The starting design is a 90-residue minibinder that lays its third helix across a largely helical, acidic face of a bacterial HEPN domain-containing protein.

Target sequence: MGGNLITGRGQAAYRLELARGFLEEARQDKVLERWRSAVDGAQLAVENAGKAALALAGQIGRTHNPATQLRRLIGEERFDPAYSEKLERLAELAELLGPDIHVQTDYGDEVEGRTPWELFDEADAGQALVVAEEAVSLANQLISKESHEQ

Starting binder: MSEEQKEIIAELYEEVVAEYFEGGGSNEPAELVEYAAERFAEFAPRAVAEFIAANGVPPSSPRVARVKSDTDVIGFFFLRRVRIYARRLR

Predicted structure:
């Protein structure tokens, strides 16, 4: 019965694969000076990294805000306490690149009349990639530890 | 983010930007952003220290770790708001 490969570990690995794909595209977009697109891809990488961790707890669903769910499950002690620090950090990163950033990459700031391309510059893209690199790394560490313990 | 965090961000933004120009700050975007970063670096440890004092908890408490994380989130969005404003100074 070594864990739930279809709904837990299998989904976590799939989400990590998605996160890595979006991160690689975000890296390429930054090289091409496509700042908005780099932030968009970084946000998707972080979202999927958070969902990978959620999948380890059997949470499979469509959320654009995994930070809230991660913090709920940590508070409910649904994770091994040994992972708590990494999960809290991943939740923080998912909040930094969360739904508000996602909306801005698609629609800009309609109240202030700013397009997505006006809202995001090289510094935003650089920061977003740093966040996404750490989020994917944390997700990978969480999945790797779970595999070794089996 | 909580509404309380959004209020803190807005208040810090208004205070820091006003303080910068009242103190004679230039219209160079990088100077405003650097000033804001330095002001947040002063704010962040005080917020943590005040939480510790008010609640009588040890610095190693998970509650303190959470306050540090929440403060990092505030700093991220505060500085981004400053950068967006600064891009329009010239």
């Amino acid at each position: 019965m070594g864990g739930n490969l279809i709904t837990g570990r299998g989904q976590a690995a799939y989400r990590l694969e998605l996160a890595r794909g979006f991160l690689e595209e975000a890296r390429q977009d930054k090289v091409l000076e496509r700042w908005r697109s780099a932030v968009d891809g970084a946000q998707l990488a972080v979202e999927n990294a958070g969902k990978a961790a959620l999948a380890l707890a059997g949470q499979i669903g469509r959320t654009h805000n995994p930070a809230t769910q991660l913090r709920r499950l940590i508070g409910e002690e649904r994770f091994d306490p040994a992972y708590s620090e990494k999960l809290e950090r991943l939740a923080e990163l998912a909040e930094l690149l969360g739904p508000d950033i996602h909306v801005q990459t698609d629609y800009g700031d309609e109240v202030e009349g700013r397009t997505p391309w006006e809202l995001f510059d090289e510094a935003d893209a650089g920061q977003a990639l740093v966040v996404a690199e750490e989020a994917v790394s944390l997700a990978n560490q969480l999945i790797s530890k779970e595999s070794h313990e089996q | 983010m909580s509404e309380e965090q959004k209020e803190i961000i807005a208040e810090l933004y208004e205070e820091v930007v006003a303080e910068y120009f009242e103190g004679g700050g230039s219209n160079e975007p990088a100077e405003l952003v650097e000033y804001a970063a330095e002001r947040f670096a002063e704010f962040a440890p005080r917020a943590v220290a005040e939480f510790i004092a008010a609640n009588g908890v040890p610095p190693s408490s998970p509650r303190v770790a959470r306050v540090k994380s929440d403060t990092d989130v505030i700093g991220f969005f505060f500085l981004r708001r400053v950068r967006i404003y600064a891009r329009r100074l010239r």

At one end of that helix, the binder's S69 hydrogen-bonds to target E92. In the middle, V73, F76 and F77 cover a hydrophobic patch around target L96 and I101. Further along, the binder's R80, R83 and R87 converge on target D124, while I84 rests against target L119. All structures and binding outcomes here come from computed models of the complex, not from measurement.

In round 1, F77→H is predicted to be helpful. The phenylalanine lies against target L96 and I101, and histidine keeps both contacts while adding a hydrogen bond to the backbone of target E95. The site seems to suit a flat ring that also offers a polar nitrogen. This variant becomes the baseline, the best design so far, on which the next mutations are made.

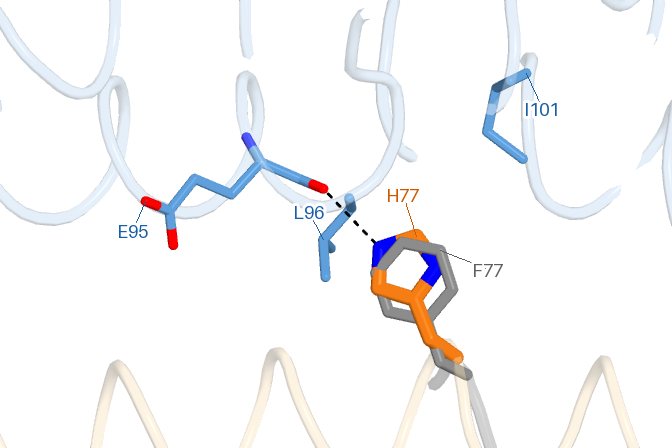
F77→H beside target E95, L96 and I101, with the old side chain in gray, the new one in orange and target residues in blue. Each close-up shows one of several predicted models, with close polar atoms joined by dashes; the text follows the consensus of the predictions, so the two can differ.

Round 2 tries A18→R + F40→Y, and the pair is computed to be neutral. These positions, in the binder's first and second helices, make no lasting contact with the target before or after. The baseline stays as it is.

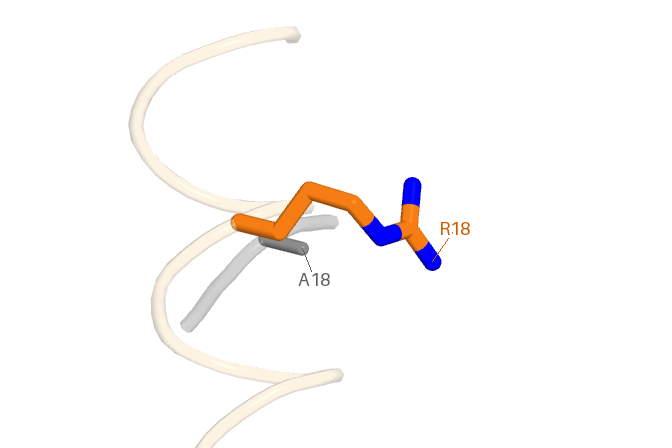
A18→R, with no target residue near enough to show.

With R66→L + I74→R in round 3, the modelled interface deteriorates sharply. In the baseline, the binder's R66 leans against target R71 despite their shared charge, while I74, also on helix 3, has no stable target partner. The variant cannot be placed reliably on the target, so there are no new contacts to explain the loss or to show which mutation causes it. Both are discarded.

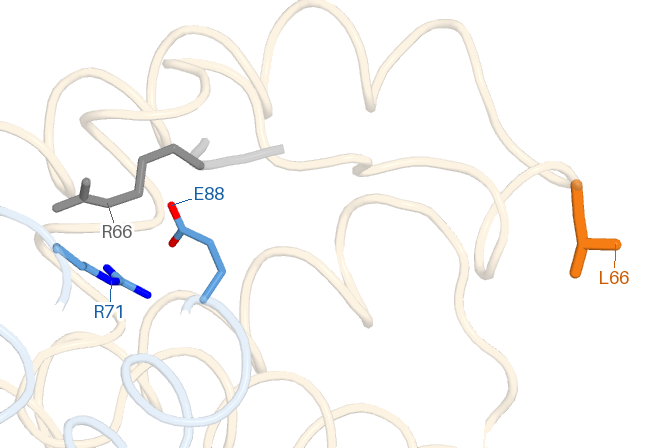
R66→L near target R71 and E88, with the variant superimposed on the earlier design's pose.

Round 4, R66→W + R80→I, is predicted to be very harmful, again leaving no dependable binding mode. The binder's R80 normally lies against target I101 and F120, hydrogen-bonds to Q104 and the L119 backbone, and forms a salt bridge with D124. Isoleucine can supply none of those polar interactions, which makes it a likely culprit, although the tryptophan may contribute.

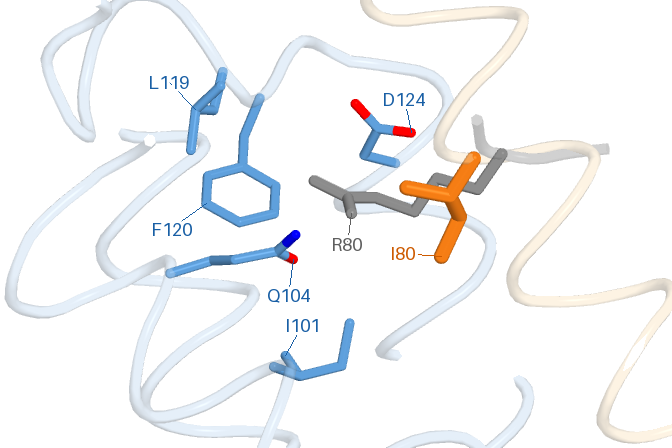
R80→I among target I101, Q104, L119, F120 and D124.

D72→N + H77→F, in round 5, leaves the modelled interface about as good as before. Restoring phenylalanine gives up the hydrogen bond to the target's E95 backbone, while asparagine turns a repulsion with target E92 into a hydrogen bond. Since histidine was preferable in round 1, a gain at position 72 may be cancelling a loss at 77. The baseline keeps D72 and H77.

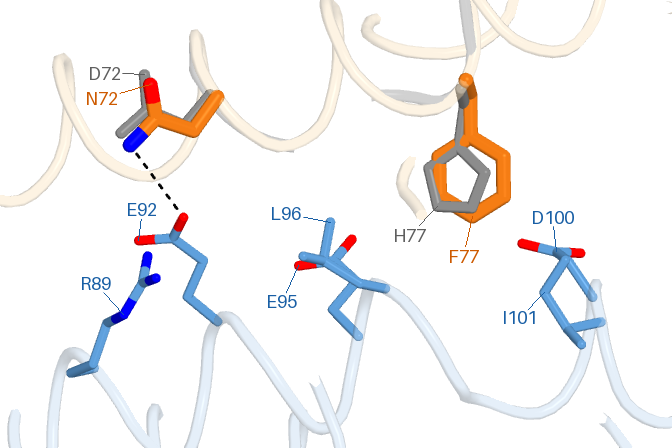
H77→F and D72→N, with target E92, E95, L96 and I101 among the surrounding residues.

Round 6 brings G23→S + F76→W, which is predicted to be harmless but no improvement. Position 23, in helix 1, does not engage the target. The tryptophan keeps the contact with target L96, hydrogen-bonds to its backbone and also reaches target Q127 and V131. There appears to be room for a larger ring, but the extra contacts bring no net benefit, and neither mutation is kept.

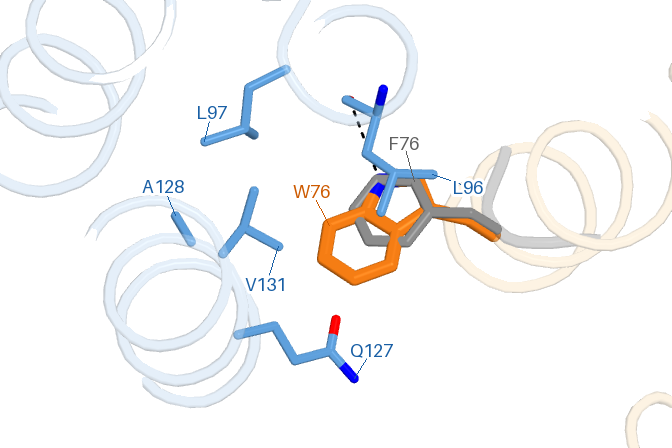
F76→W alongside target L96, L97, Q127, A128 and V131.

In round 7, K6→R + D72→N is computed to be favorable. On helix 1, arginine preserves the salt bridge that lysine made with target D100. On helix 3, N72 hydrogen-bonds to target E92 and settles against it, where aspartate had put two negative charges side by side. Relief of that repulsion is a plausible explanation and agrees with round 5, though neither mutation is tested alone. Both enter the baseline.

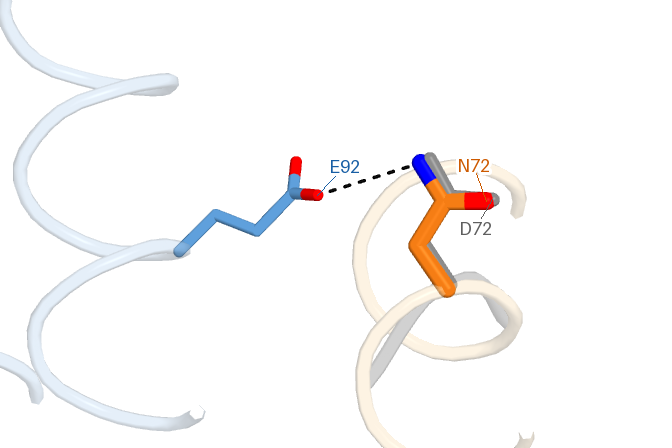
D72→N next to target E92.

The modelled interface is essentially unchanged by A37→S + S61→D in round 8. Neither the helix 2 position nor the loop position holds a contact with the target in either form, and the pair is set aside.

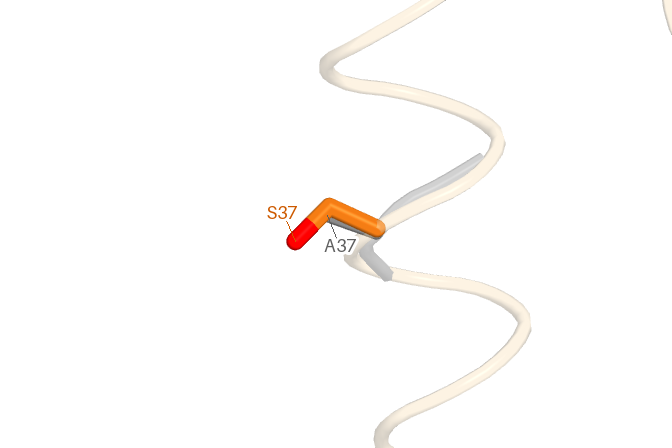
A37→S, with no target residue within drawing distance.

Round 9 combines F76→I + R88→K and is computed to be strongly unfavorable. The baseline's F76 rests on target L96 and Q127, and its R88 lies against the like-charged target R114; the variant has no trustworthy docked position. A short, branched isoleucine may cover the patch less well than a ring does, but its effect cannot be separated from the lysine's.

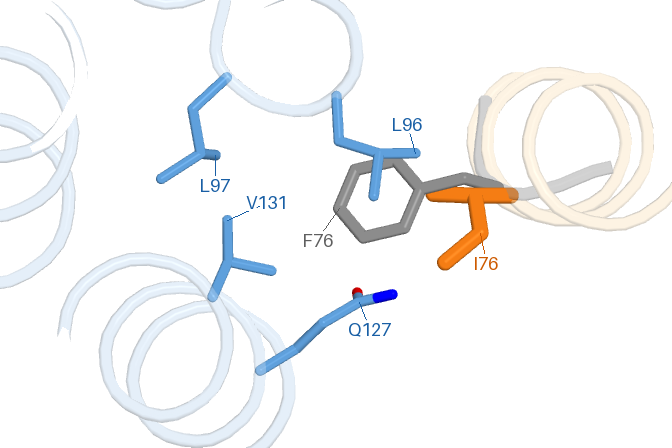
F76→I facing target L96, L97, Q127 and V131.

E31→A, alone in round 10, is predicted to be harmless. This helix 2 residue has no persistent target contact as either glutamate or alanine, and with nothing gained the baseline stands.

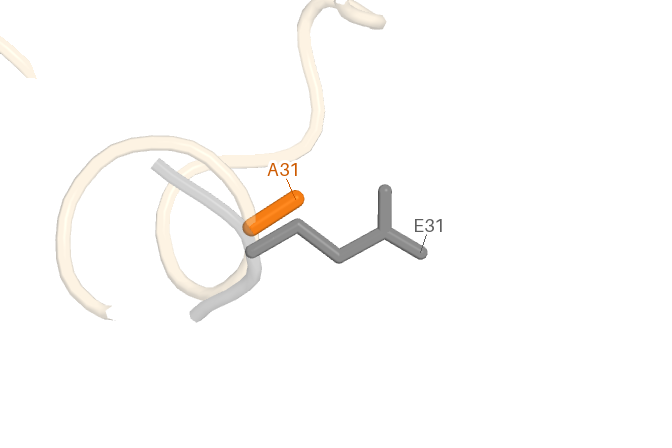
E31→A, with no target residue close enough to appear.

Round 11 tests F76→Y, with a neutral computed result. Tyrosine stays on target L96 but no longer meets Q127. Elsewhere, the binder's I84 gains a backbone hydrogen bond to target R114, and N72 loses its packing against target E92. Together with the tryptophan variant, this suggests that position 76 accepts various aromatic rings. Phenylalanine is retained.

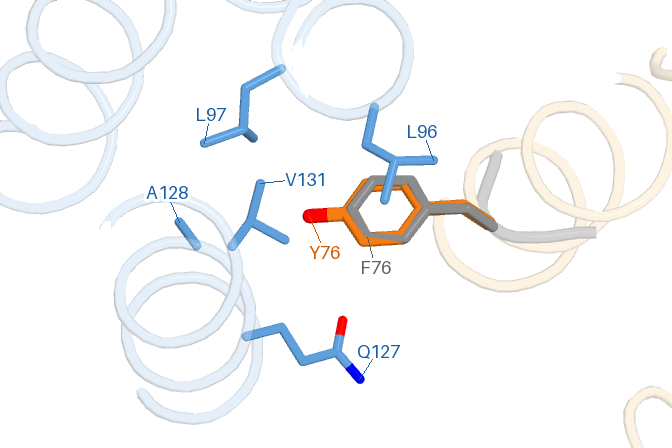
F76→Y near target L96, L97, Q127, A128 and V131.

With S69→K in round 12, the modelled interface deteriorates. In the baseline, this serine hydrogen-bonds to both R71 and E92 of the target. Lysine lies along target E88 and E92 and forms a salt bridge with the latter, but loses the bond to R71. A compact hydroxyl probably fits between these opposite charges better than a long cation, so serine stays.

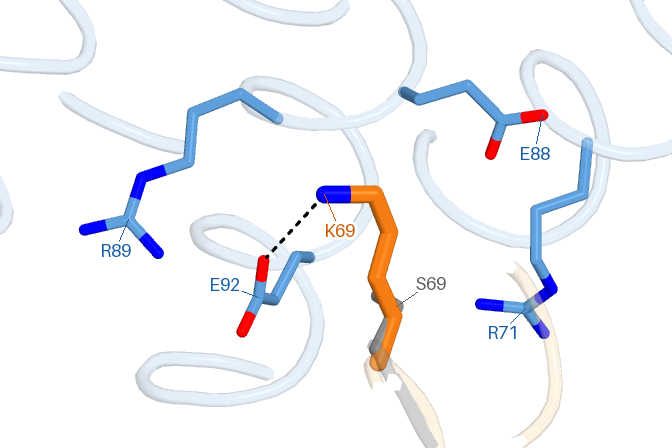
S69→K amid target R71, E88, R89 and E92.

Round 13, R6→M + S69→L, is predicted to be very harmful. Methionine forfeits the salt bridge with target D100, and leucine trades both serine hydrogen bonds for a contact with target E88. The binder's N72 also stops packing against target E92, and a new hydrogen bond from R87 to the target's E118 backbone does not make up the difference. Lost polar interactions at either mutated site could be responsible.

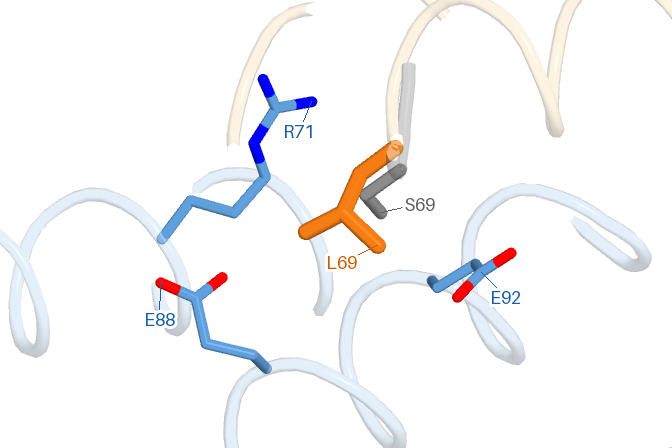
S69→L beside target R71, E88 and E92.

In round 14, M1→V is computed to make no real difference. The terminal methionine rests on target D100, whereas valine only grazes D100 and E95, and the bond from binder R87 to the target's E118 backbone appears again. The methionine contact seems dispensable, but the baseline is unchanged.

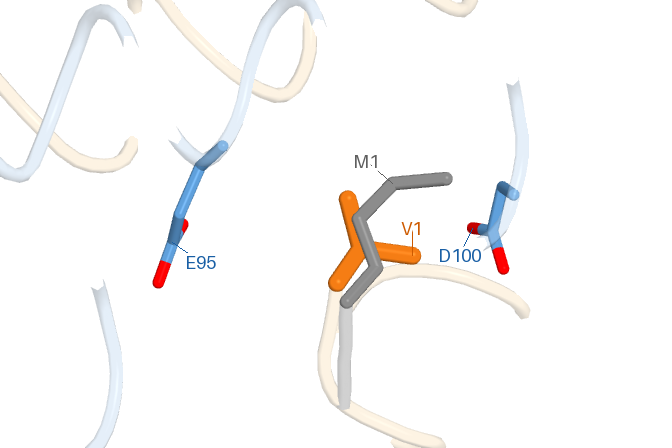
M1→V near target E95 and D100.

R83→L + R87→P, in round 15, makes the modelled interface deteriorate severely, with no reliable placement of the binder. Both arginines had formed salt bridges with target D124. R83 had also bonded to target Q127, and R87 to target D121 and the L119 backbone. Besides removing these charges, the pair puts a proline into the binding helix, which may distort its end.

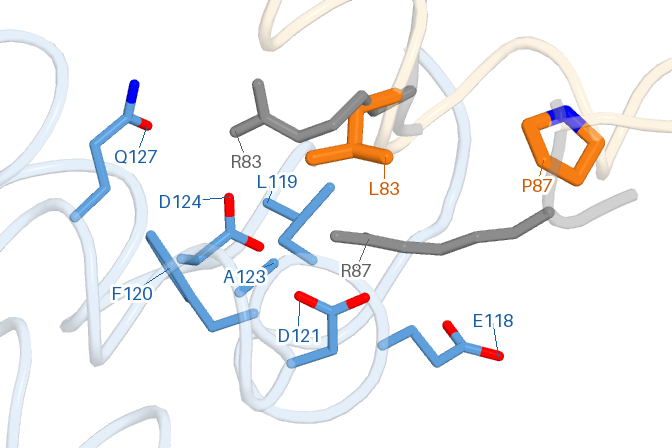
R87→P and R83→L near target L119, D121, D124 and Q127, with the variant overlaid on the earlier design's pose.

Round 16 takes R83→L by itself, and it is predicted to be harmful. Leucine merely brushes target D124, giving up both that salt bridge and the hydrogen bond to target Q127. The loss is milder than in round 15, which implies that the proline added damage of its own.

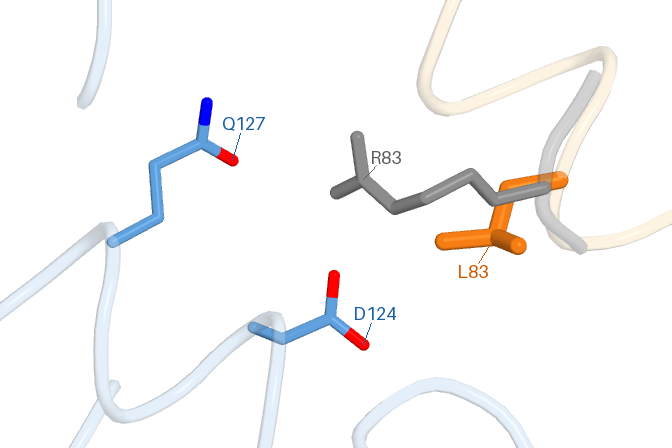
R83→L opposite target D124 and Q127.

In round 17, R80→I alone is computed to be strongly unfavorable, and the model again finds no convincing way to dock the binder. This mutation is therefore enough to produce a collapse like that of round 4. Arginine probably suits the site because its long stem can lie against target I101 and F120 while its charged tip reaches Q104, the L119 backbone and D124.

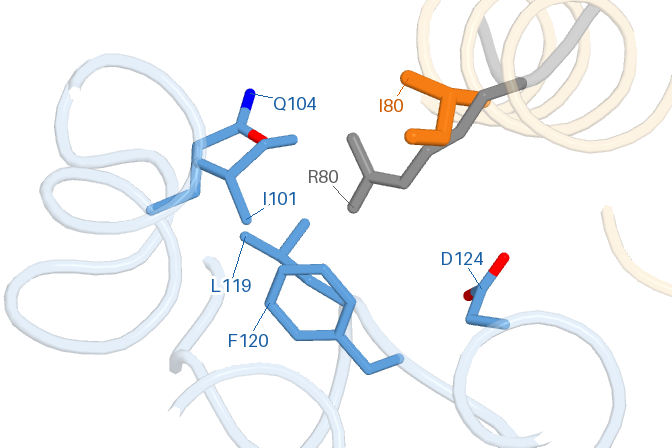
R80→I surrounded by target I101, Q104, L119, F120 and D124.

Round 18 introduces A65→R + T71→L, both on helix 3, and the modelled interface improves. Alanine had no regular target partner, but R65 forms a salt bridge with target E88, while the neighboring binder R66 loses its own bridge to that glutamate. Binder position 71 makes no consistent contact either way. The new arginine may reach the acid at a better angle, or leucine may stabilize the helix; the pair does not tell us which. Both are carried forward.

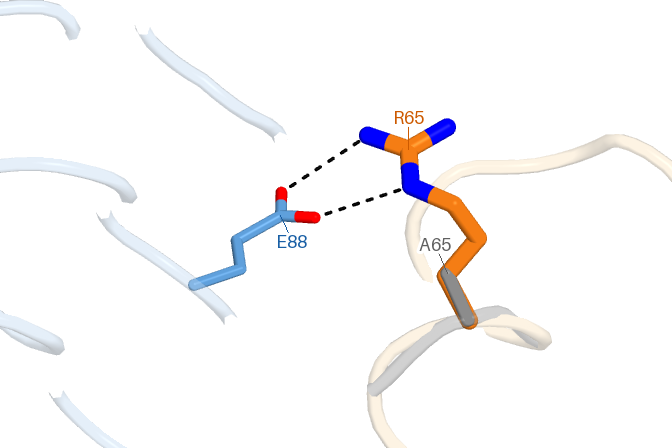
A65→R beside target E88.

That variant is the best of the series. It carries K6→R + A65→R + T71→L + D72→N + F77→H, and its confidently modelled interface is predicted to be far better than the starting one.

Final binder: MSEEQREIIAELYEEVVAEYFEGGGSNEPAELVEYAAERFAEFAPRAVAEFIAANGVPPSSPRVRRVKSDLNVIGFHFLRRVRIYARRLR

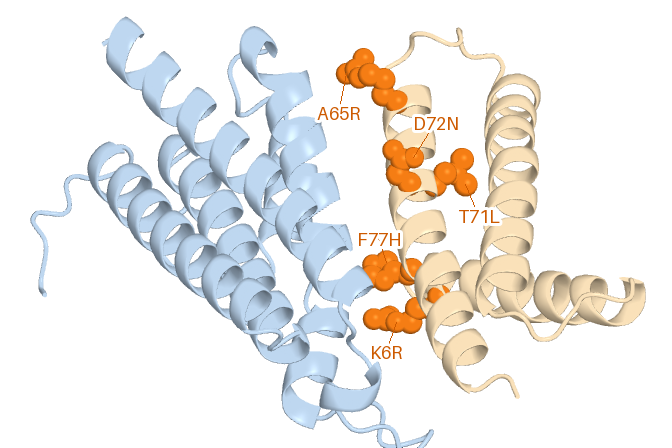
The whole final complex, with the target in pale blue, the binder in pale orange and side chains that differ from the start as orange spheres.

Against this target, the predictions favor a binding helix with a hydrophobic middle and well-matched polar ends. The clearest needs are arginines at binder positions 80 and 83, and probably 87, gathered around target D124. Over target L96, they favor an aromatic ring at 76 and a histidine at 77 that can both pack and hydrogen-bond. Binder V73 and I84 add hydrophobic contact, though neither was varied.

Near target E92, the preferred side chains are compact, neutral and polar: serine at 69 and, less certainly, asparagine at 72. Positive residues at binder positions 6 and 65 complement target D100 and E88, with support only from paired mutations. The models argue against replacing the central arginines with aliphatic residues or putting a bulky side chain at 69, and more tentatively against an acid at 72, losing the ring at 76 or placing a proline in the binding helix.